Mutating a nanobody against a bacterial ABM domain-containing protein

The target was a bacterial ABM domain-containing protein: MIVIAGWIELDPIKRDQGLIDAKPYIDAALEEPGCRAYTWTADVQVSNRIWVYELWDDEDSLAFHFAEAPYKDMGAHLGICGITGSEISKFRVDLEEPVYDPTGTPRADFFTA

The starting nanobody, numbered sequentially along its chain, was: QVQLVETGGGLVQPGGSLRLSCTASGFLLSEYDLYWVRQAPGKGLEWLSGIYVGDDDESYARSVKGRFTISRDNAKNTLYLQMNSLQPDDTAVYFCVKNTSDFYGVFGTFYWGQGTQVTVSS

Here is the predicted structure of the unmutated complex.
Amino acid sequence: MIVIAGWIELDPIKRDQGLIDAKPYIDAALEEPGCRAYTWTADVQVSNRIWVYELWDDEDSLAFHFAEAPYKDMGAHLGICGITGSEISKFRVDLEEPVYDPTGTPRADFFTA
Amino acid sequence: QVQLVETGGGLVQPGGSLRLSCTASGFLLSEYDLYWVRQAPGKGLEWLSGIYVGDDDESYARSVKGRFTISRDNAKNTLYLQMNSLQPDDTAVYFCVKNTSDFYGVFGTFYWGQGTQVTVSS
């Protein structure tokens, strides 16, 4: 399981409309095999920033995404809007568990066996 | 040296058609992702369509899908945009663009043509 998380920055004038116009590419990516989450969200506090969160089943599903039109179209669209910065990483998830244990207590340690 | 030259713009009535051409020199169009982009008066740049290396995938922005068709003639090293059902809000300068996208990071270098004016008015 792979998490992709980070941010991009666009021209502040273009951020909101650029994100609205990105909806077809987001919807198409969500239909791809192995896509569990594909979210591009405006930062309310930083007017030019978009937060990115994606969840993919495996490397094969992510490689498929990188070869397909929704990924390329999003890149073309946002590039023409004007990407001014980015910081995005992928994380290989070996263990996933709830933040809260069954008593509702938030846990910093991994507590499932 | 990379060069892109657009031709085929002009004045057309609403509902009309135009075919834009973009001739490349200094590189082979078949080896790169190619876009059509426009800039309407007083507006920013809008990506319209792309044709991608590796397969025959052609993609369109929602605003032009079903009306515009991108194509490539590798023997002539020329990219085309067939524009049908033109409306006044299609009035813009149209650019041919070569790019290699670097998603999640540094975007690739854009090489732009000079642009060709399309005016749709009665």
């Amino acid at each position: 399981m792979i998490v992709i998380a980070g941010w991009i920055e666009l021209d502040p004038i273009k951020r909101d409309q650029g994100l609205i116009d990105a909806k077809p590419y987001i919807d198409a990516a969500l239909e791809e095999p192995g896509c569990r989450a594909y979210t591009w969200t405006a930062d309310v506090q930083v007017s030019n920033r978009i937060w990115v969160y994606e969840l993919w089943d495996d490397e094969d599903s992510l490689a498929f995404h990188f070869a397909e039109a929704p990924y390329k179209d999003m890149g073309a669209h946002l590039g023409i809007c004007g990407i001014t910065g980015s910081e995005i990483s992928k994380f290989r998830v070996d263990l996933e568990e709830p933040v809260y244990d069954p008593t509702g207590t938030p846990r910093a340690d991994f507590f499932t066996a | 040296q990379v060069q892109l030259v657009e031709t085929g713009g002009g004045l057309v009535q609403p509902g009309g058609s135009l075919r834009l051409s973009c001739t490349a020199s200094g590189f082979l169009l078949s080896e790169y992702d190619l876009y059509w982009v426009r800039q309407a008066p007083g507006k920013g740049l809008e990506w319209l369509s792309g044709i991608y290396v590796g397969d025959d995938d052609e993609s369109y922005a929602r605003s032009v899908k079903g009306r515009f068709t991108i194509s490539r003639d590798n023997a002539k090293n020329t990219l085309y945009l067939q524009m049908n059902s033109l409306q006044p809000d299609d009035t813009a300068v149209y650019f041919c663009v070569k790019n290699t996208s670097d998603f999640y990071g540094v975007f690739g270098t854009f090489y732009w043509g000079q642009g060709t004016q399309v005016t749709v008015s009665s």

All structures and binding effects described here were predicted by computation, and none was measured.

The first candidate carried S59K, in CDR2, where serine hydrogen-bonded to D73 on a target helix. The prediction was a large loss of binding. The variant could not be placed reliably on the target. Although lysine complements aspartate in charge, it was probably too long to replace a short-range hydrogen bond.

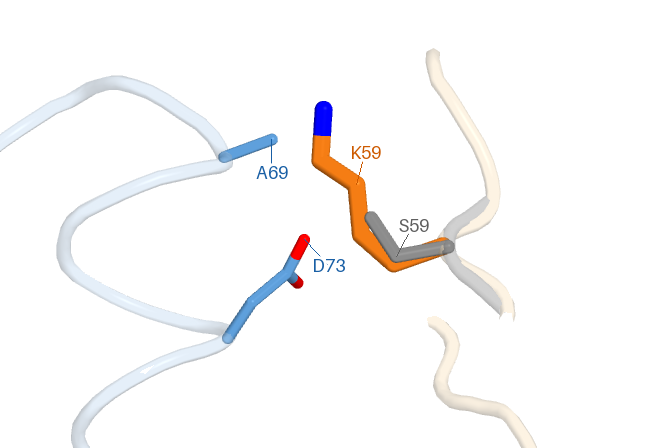
S59K laid onto the earlier pose, with the old side chain in gray, the new one in orange and target A69 and D73 in blue. Throughout, dashed lines are the polar contacts of just the one model drawn; a bond that most other predictions lack is treated as absent in the text.

Y104R/F110W changed two CDR3 aromatics. Y104 packed against target F66, Y71 and I88, hydrogen-bonded to E54 and made a backbone hydrogen bond with S86, while F110 lay against target G79. The pair was predicted to hinder binding severely. No dependable complex emerged, and the two mutations' effects could not be separated.

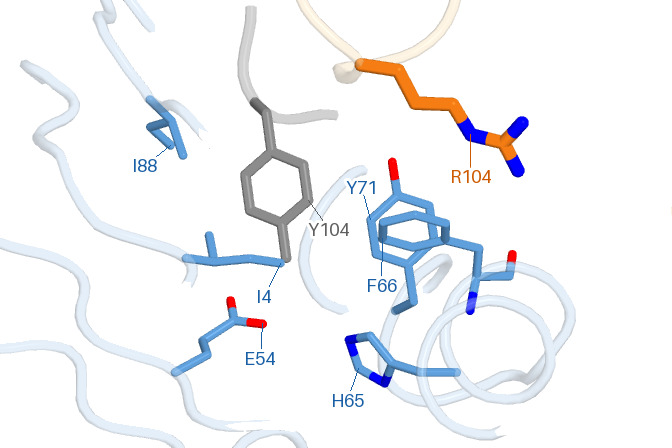
Y104R laid onto the earlier pose, near target E54, F66, Y71 and I88.

G105A added a methyl group to a CDR3 glycine that grazed target S86. Relative to the working design, still the starting sequence, it made a roughly equivalent binder in the prediction. Alanine found no lasting contact, and binder Y104 lost its hydrogen bond to target E54, suggesting that this bond mattered little.

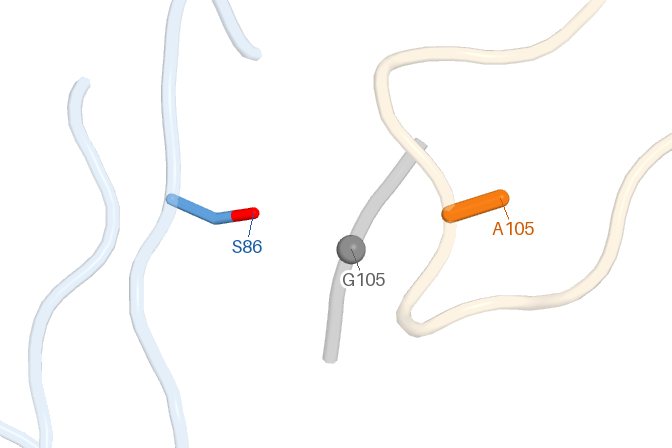
G105A beside target S86.

F103S/F107I also altered CDR3. F103 rested against target W40, Y71, M74 and G75, with a backbone hydrogen bond to Y71, while F107 brushed target I83. The mutations left predicted binding about as strong as before. S103 had no consistent partner, and I107 only skimmed target I83 and G85. The contacts did not explain why so much packing could be spared. Neither mutation was kept.

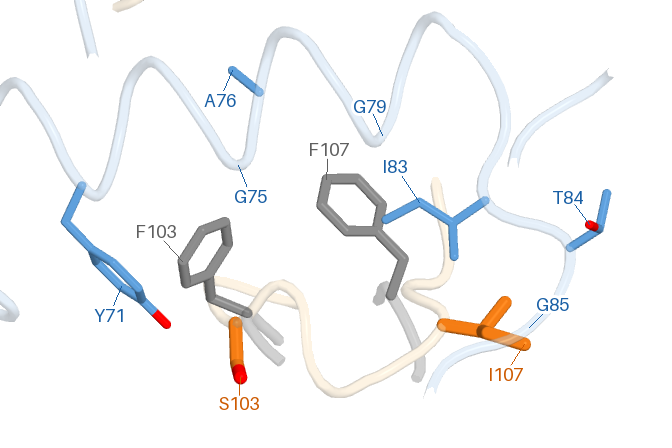
F103S/F107I with target Y71, G75, I83 and G85.

Y35K put a charge in CDR1, where tyrosine packed against A76 and I80 on a target helix. The computed result was sharply reduced binding. No trustworthy binding mode was found, plausibly because these nonpolar side chains offered nothing to compensate for burying a lysine.

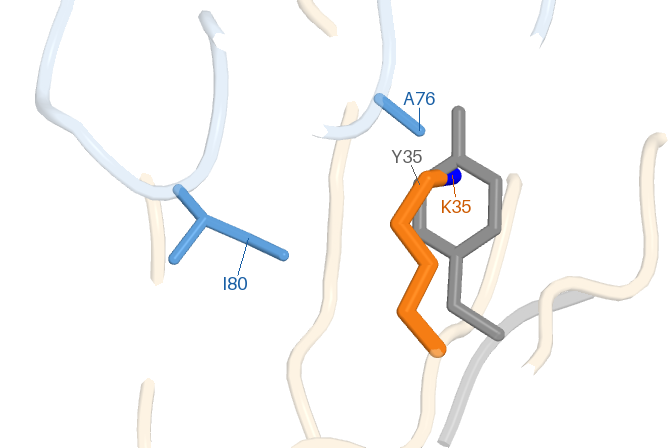
Y35K near target A76 and I80.

Y52E replaced a CDR2 tyrosine that leaned on target K72 and hydrogen-bonded to D73. For this binder, the mutation was predicted to be a major hindrance, and the complex became uncertain. Glutamate could in principle attract K72, but it probably sacrificed ring packing and brought a like charge close to D73.

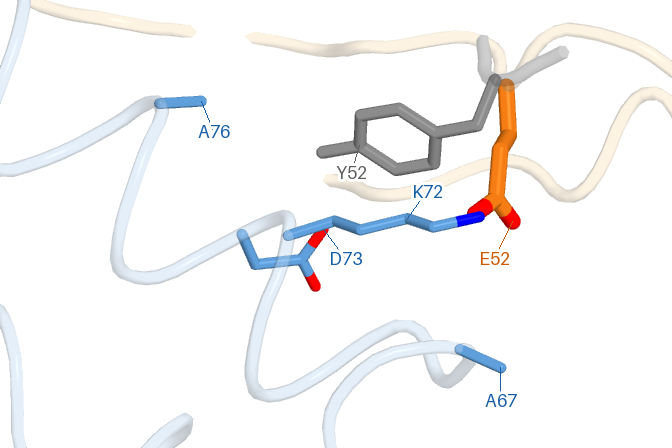
Y52E laid onto the earlier pose, near target K72, D73 and A76.

Y52F/S59G removed the CDR2 hydroxyls that hydrogen-bonded to target D73, while keeping a ring at the position beside target K72. Compared with the working design, it was modelled as a far poorer binder. Its placement was unresolved. Leaving D73 without these partners was a likely cause, though neither mutation was tested alone.

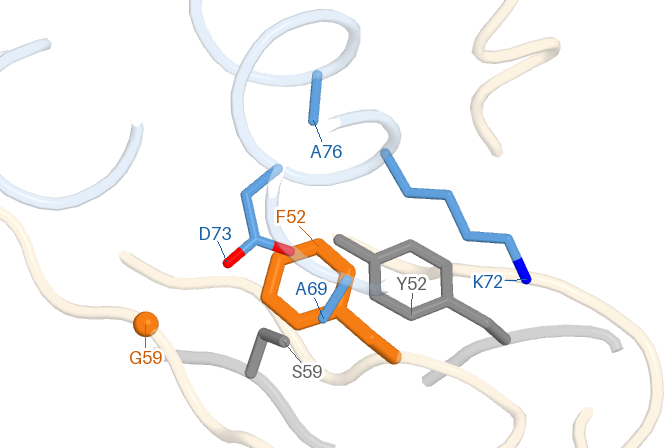
Y52F/S59G with target A69, K72, D73 and A76.

S59R/F110L exchanged the serine bonded to target D73 for arginine, and the ring over target G79 for leucine. Together they rendered predicted binding much weaker. No new contacts could be trusted. The result echoed S59K, but the missing ring could also have been responsible.

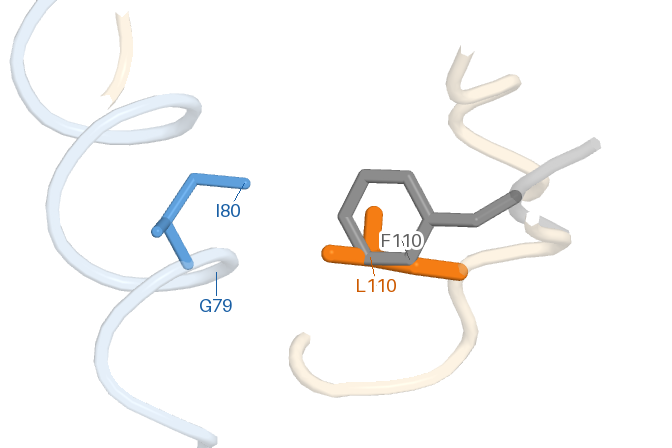
F110L beside target G79 and I80.

F110Q changed only the CDR3 ring lying on target G79. The prediction called for a steep fall in binding, with no convincing arrangement of the two proteins. Glycine leaves a flat patch on a helix, which a phenyl ring probably covered better than a flexible, polar glutamine could.

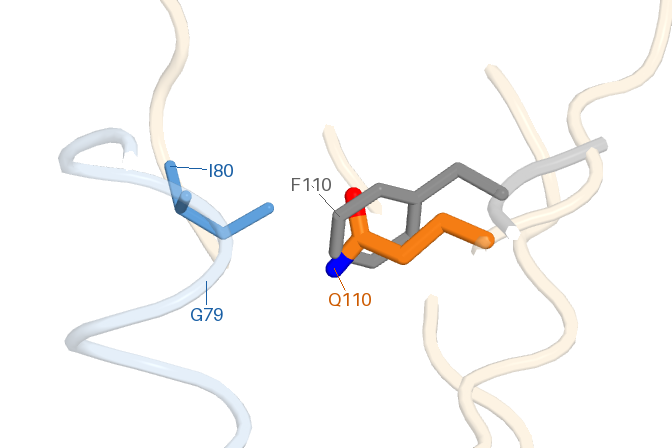
F110Q beside target G79 and I80.

S59N substituted an amide for the CDR2 hydroxyl bonded to target D73. It greatly hindered modelled binding and left the binder's position in doubt. Asparagine can donate hydrogen bonds too, so this result, alongside those with lysine and arginine, suggested that the site depended on serine's small size and geometry.

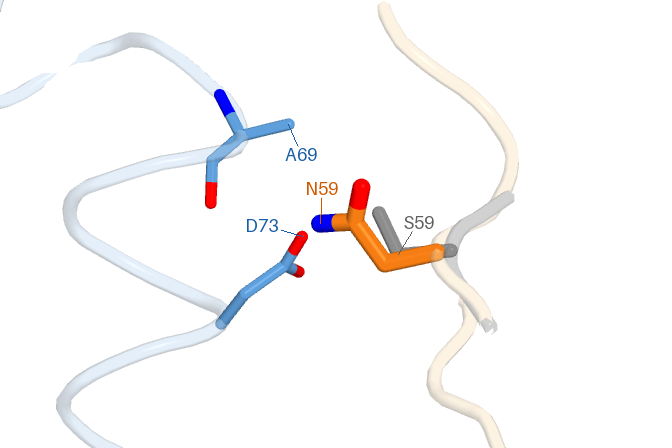
S59N laid onto the earlier pose, near target A69 and D73.

G105F placed a ring on the CDR3 glycine that lightly touched target S86. Relative to the working design, it made a better predicted binder. F105 packed against target W40, Y71, M74 and G75 and formed a backbone hydrogen bond with S86. Binder F103 gave up W40 and M74, and binder Y104 lost its bond to target E54. Phenylalanine apparently filled a hydrophobic pocket between strand and helix that alanine was too small to reach. G105F entered the working design.

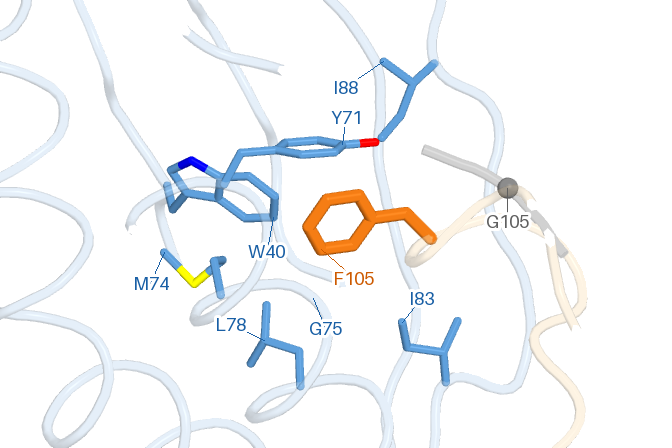
G105F among target W40, Y71, M74, G75, L78 and I83.

On that background, F110A cut the ring over target G79 down to a methyl group. The nanobody was expected to bind far less strongly as a result. It had no well-defined place on the target, perhaps because alanine facing glycine left too little surface in contact.

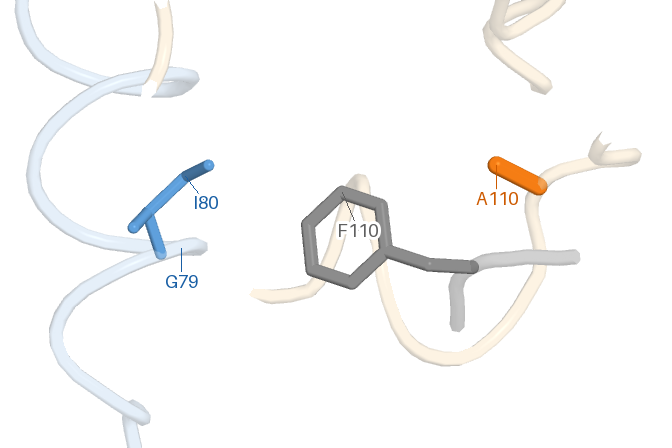
F110A beside target G79 and I80.

F110H offered target G79 an imidazole in place of the same phenyl ring. Predicted binding dropped heavily, and no reliable interface remained to inspect. Histidine is flat but smaller and more polar, so flatness alone seemed insufficient here.

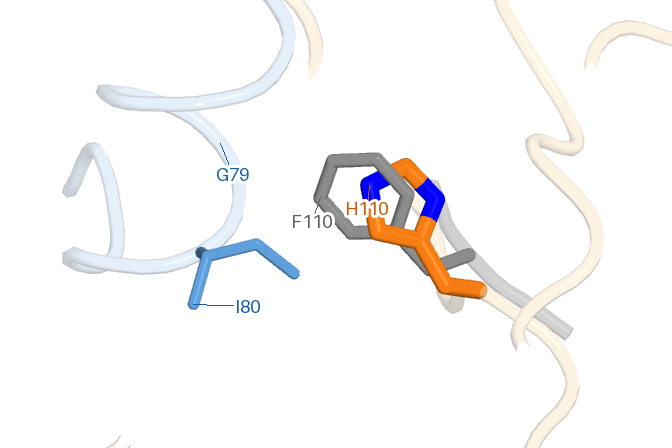
F110H beside target G79 and I80.

V106Y/F110P enlarged a CDR3 valine in glancing contact with target S86 and replaced the ring on target G79 with proline. The combination badly hindered computed binding and gave no credible complex. Losing F110 could have sufficed, given the earlier candidates, and proline may also have distorted the loop. The effect of V106Y itself remained unknown.

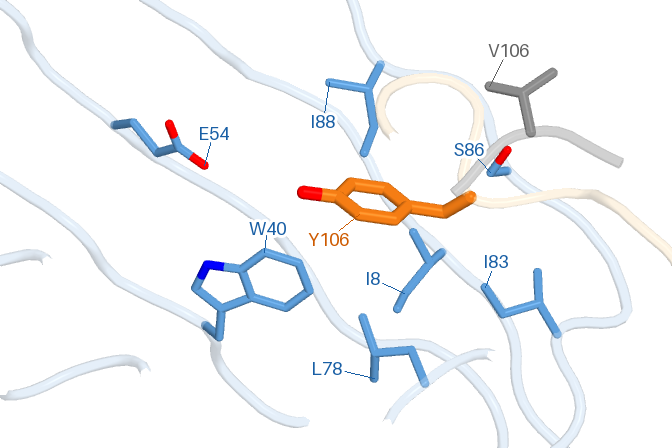
V106Y with target W40, I83, S86 and I88.

Y35I put a branched hydrophobic residue in place of the CDR1 tyrosine on target A76 and I80. Against the working design, it was predicted to be a much poorer binder. Yet I35 still touched both residues, and binder D33 gained a salt bridge with target K72, so the contacts did not explain the loss. Taken with Y35K, it hinted that tyrosine's shape or hydroxyl mattered beyond simple hydrophobicity.

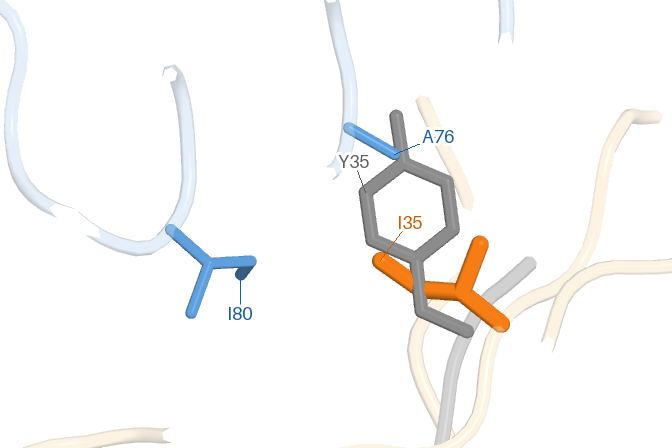
Y35I near target A76 and I80.

D55F replaced a CDR2 aspartate that had no persistent contact with the target. It rendered the nanobody a stronger binder in the prediction. F55 settled against target A67, E68, A69 and K72, and K72 also gained a salt bridge with binder D33 and a hydrogen bond with binder Y104. The ring probably extended the buried surface, and removing a negative charge near E68 may have helped. D55F was carried forward with G105F.

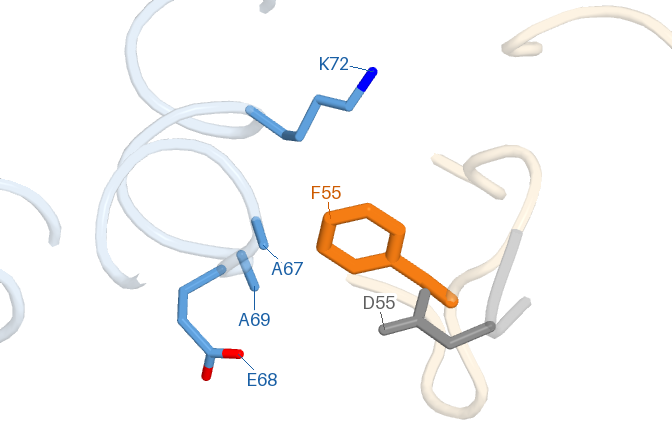
D55F with target A67, E68, A69 and K72.

N99R/F107Q changed two CDR3 residues. N99 had no regular target partner, while F107 by then packed along target I83, T84 and G85. The prediction was enhanced binding. R99 only grazed target G75, and Q107 kept just a light touch on I83, so the contacts offered no clear reason, and neither mutation could be credited alone. Both joined the working design.

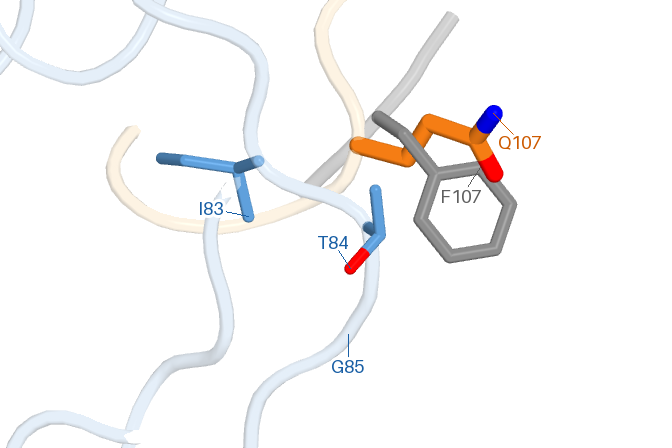
F107Q near target I83, T84 and G85.

F105N put a small amide in place of the CDR3 phenylalanine nestled among target W40, Y71, M74, G75, L78 and I83, which also had a backbone hydrogen bond with S86. For this binder, it was predicted to hinder binding greatly. N105 held no stable contact, and the nanobody shifted on the target. Binder F103 moved onto W40 and Y71, and binder R99 hydrogen-bonded to the G75 backbone, while binder Y104 lost its bond to target K72 and its packing on G75. The rearrangement apparently could not make up for withdrawing the ring from the pocket, and F105 was retained.

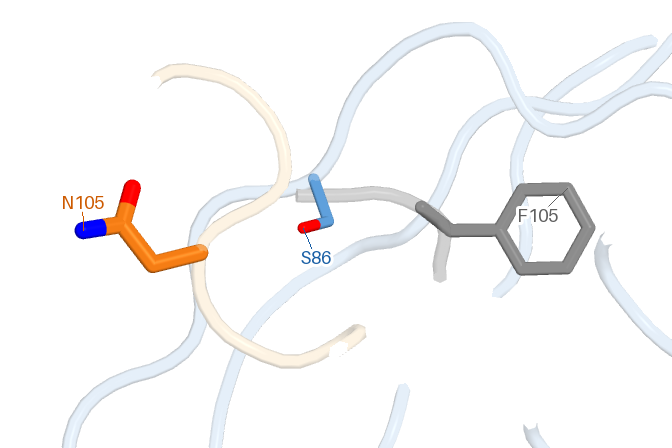
F105N near target S86, with the old binder laid onto the new pose.

The best design overall carried D55F/N99R/G105F/F107Q and was predicted to bind far better than the start, with a confidently modelled interface: QVQLVETGGGLVQPGGSLRLSCTASGFLLSEYDLYWVRQAPGKGLEWLSGIYVGFDDESYARSVKGRFTISRDNAKNTLYLQMNSLQPDDTAVYFCVKRTSDFYFVQGTFYWGQGTQVTVSS

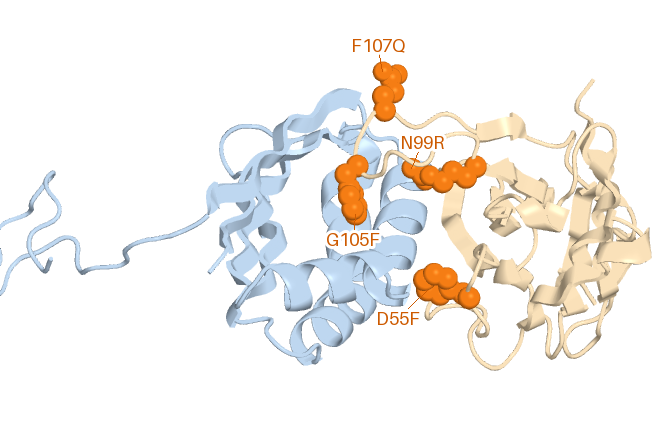
The whole final complex, with the target in pale blue, the binder in pale orange and the side chains that differ from the start as orange spheres.

The predictions favored a binder that laid aromatic rings along the target's helical surface from A67 to I80. Phenylalanine at binder position 105 filled the pocket around target W40, Y71 and M74, and phenylalanine at 55 covered target E68, A69 and K72. Binder F110 lay over target G79 and I80, and binder Y35 over A76 and I80. The nanobody's framework residues V37, W47 and W112 also gathered around I80, although they were never varied.

The favored polar contacts centred on target K72 and D73. Binder Y52 and S59 hydrogen-bonded to D73, while binder D33 and Y104 engaged K72. Positions 103 and 107 appeared more permissive, and arginine at 99 with glutamine at 107 was favored as a pair, though all three positions were changed only in double mutants.

The predictions argued against lengthening S59, stripping the hydroxyls from 52 and 59 together, or introducing a charge at either position merely because an opposite charge lay nearby. They also disfavored a small polar residue at 105 and every replacement tried for Y35 or F110, even those that stayed hydrophobic or kept a ring.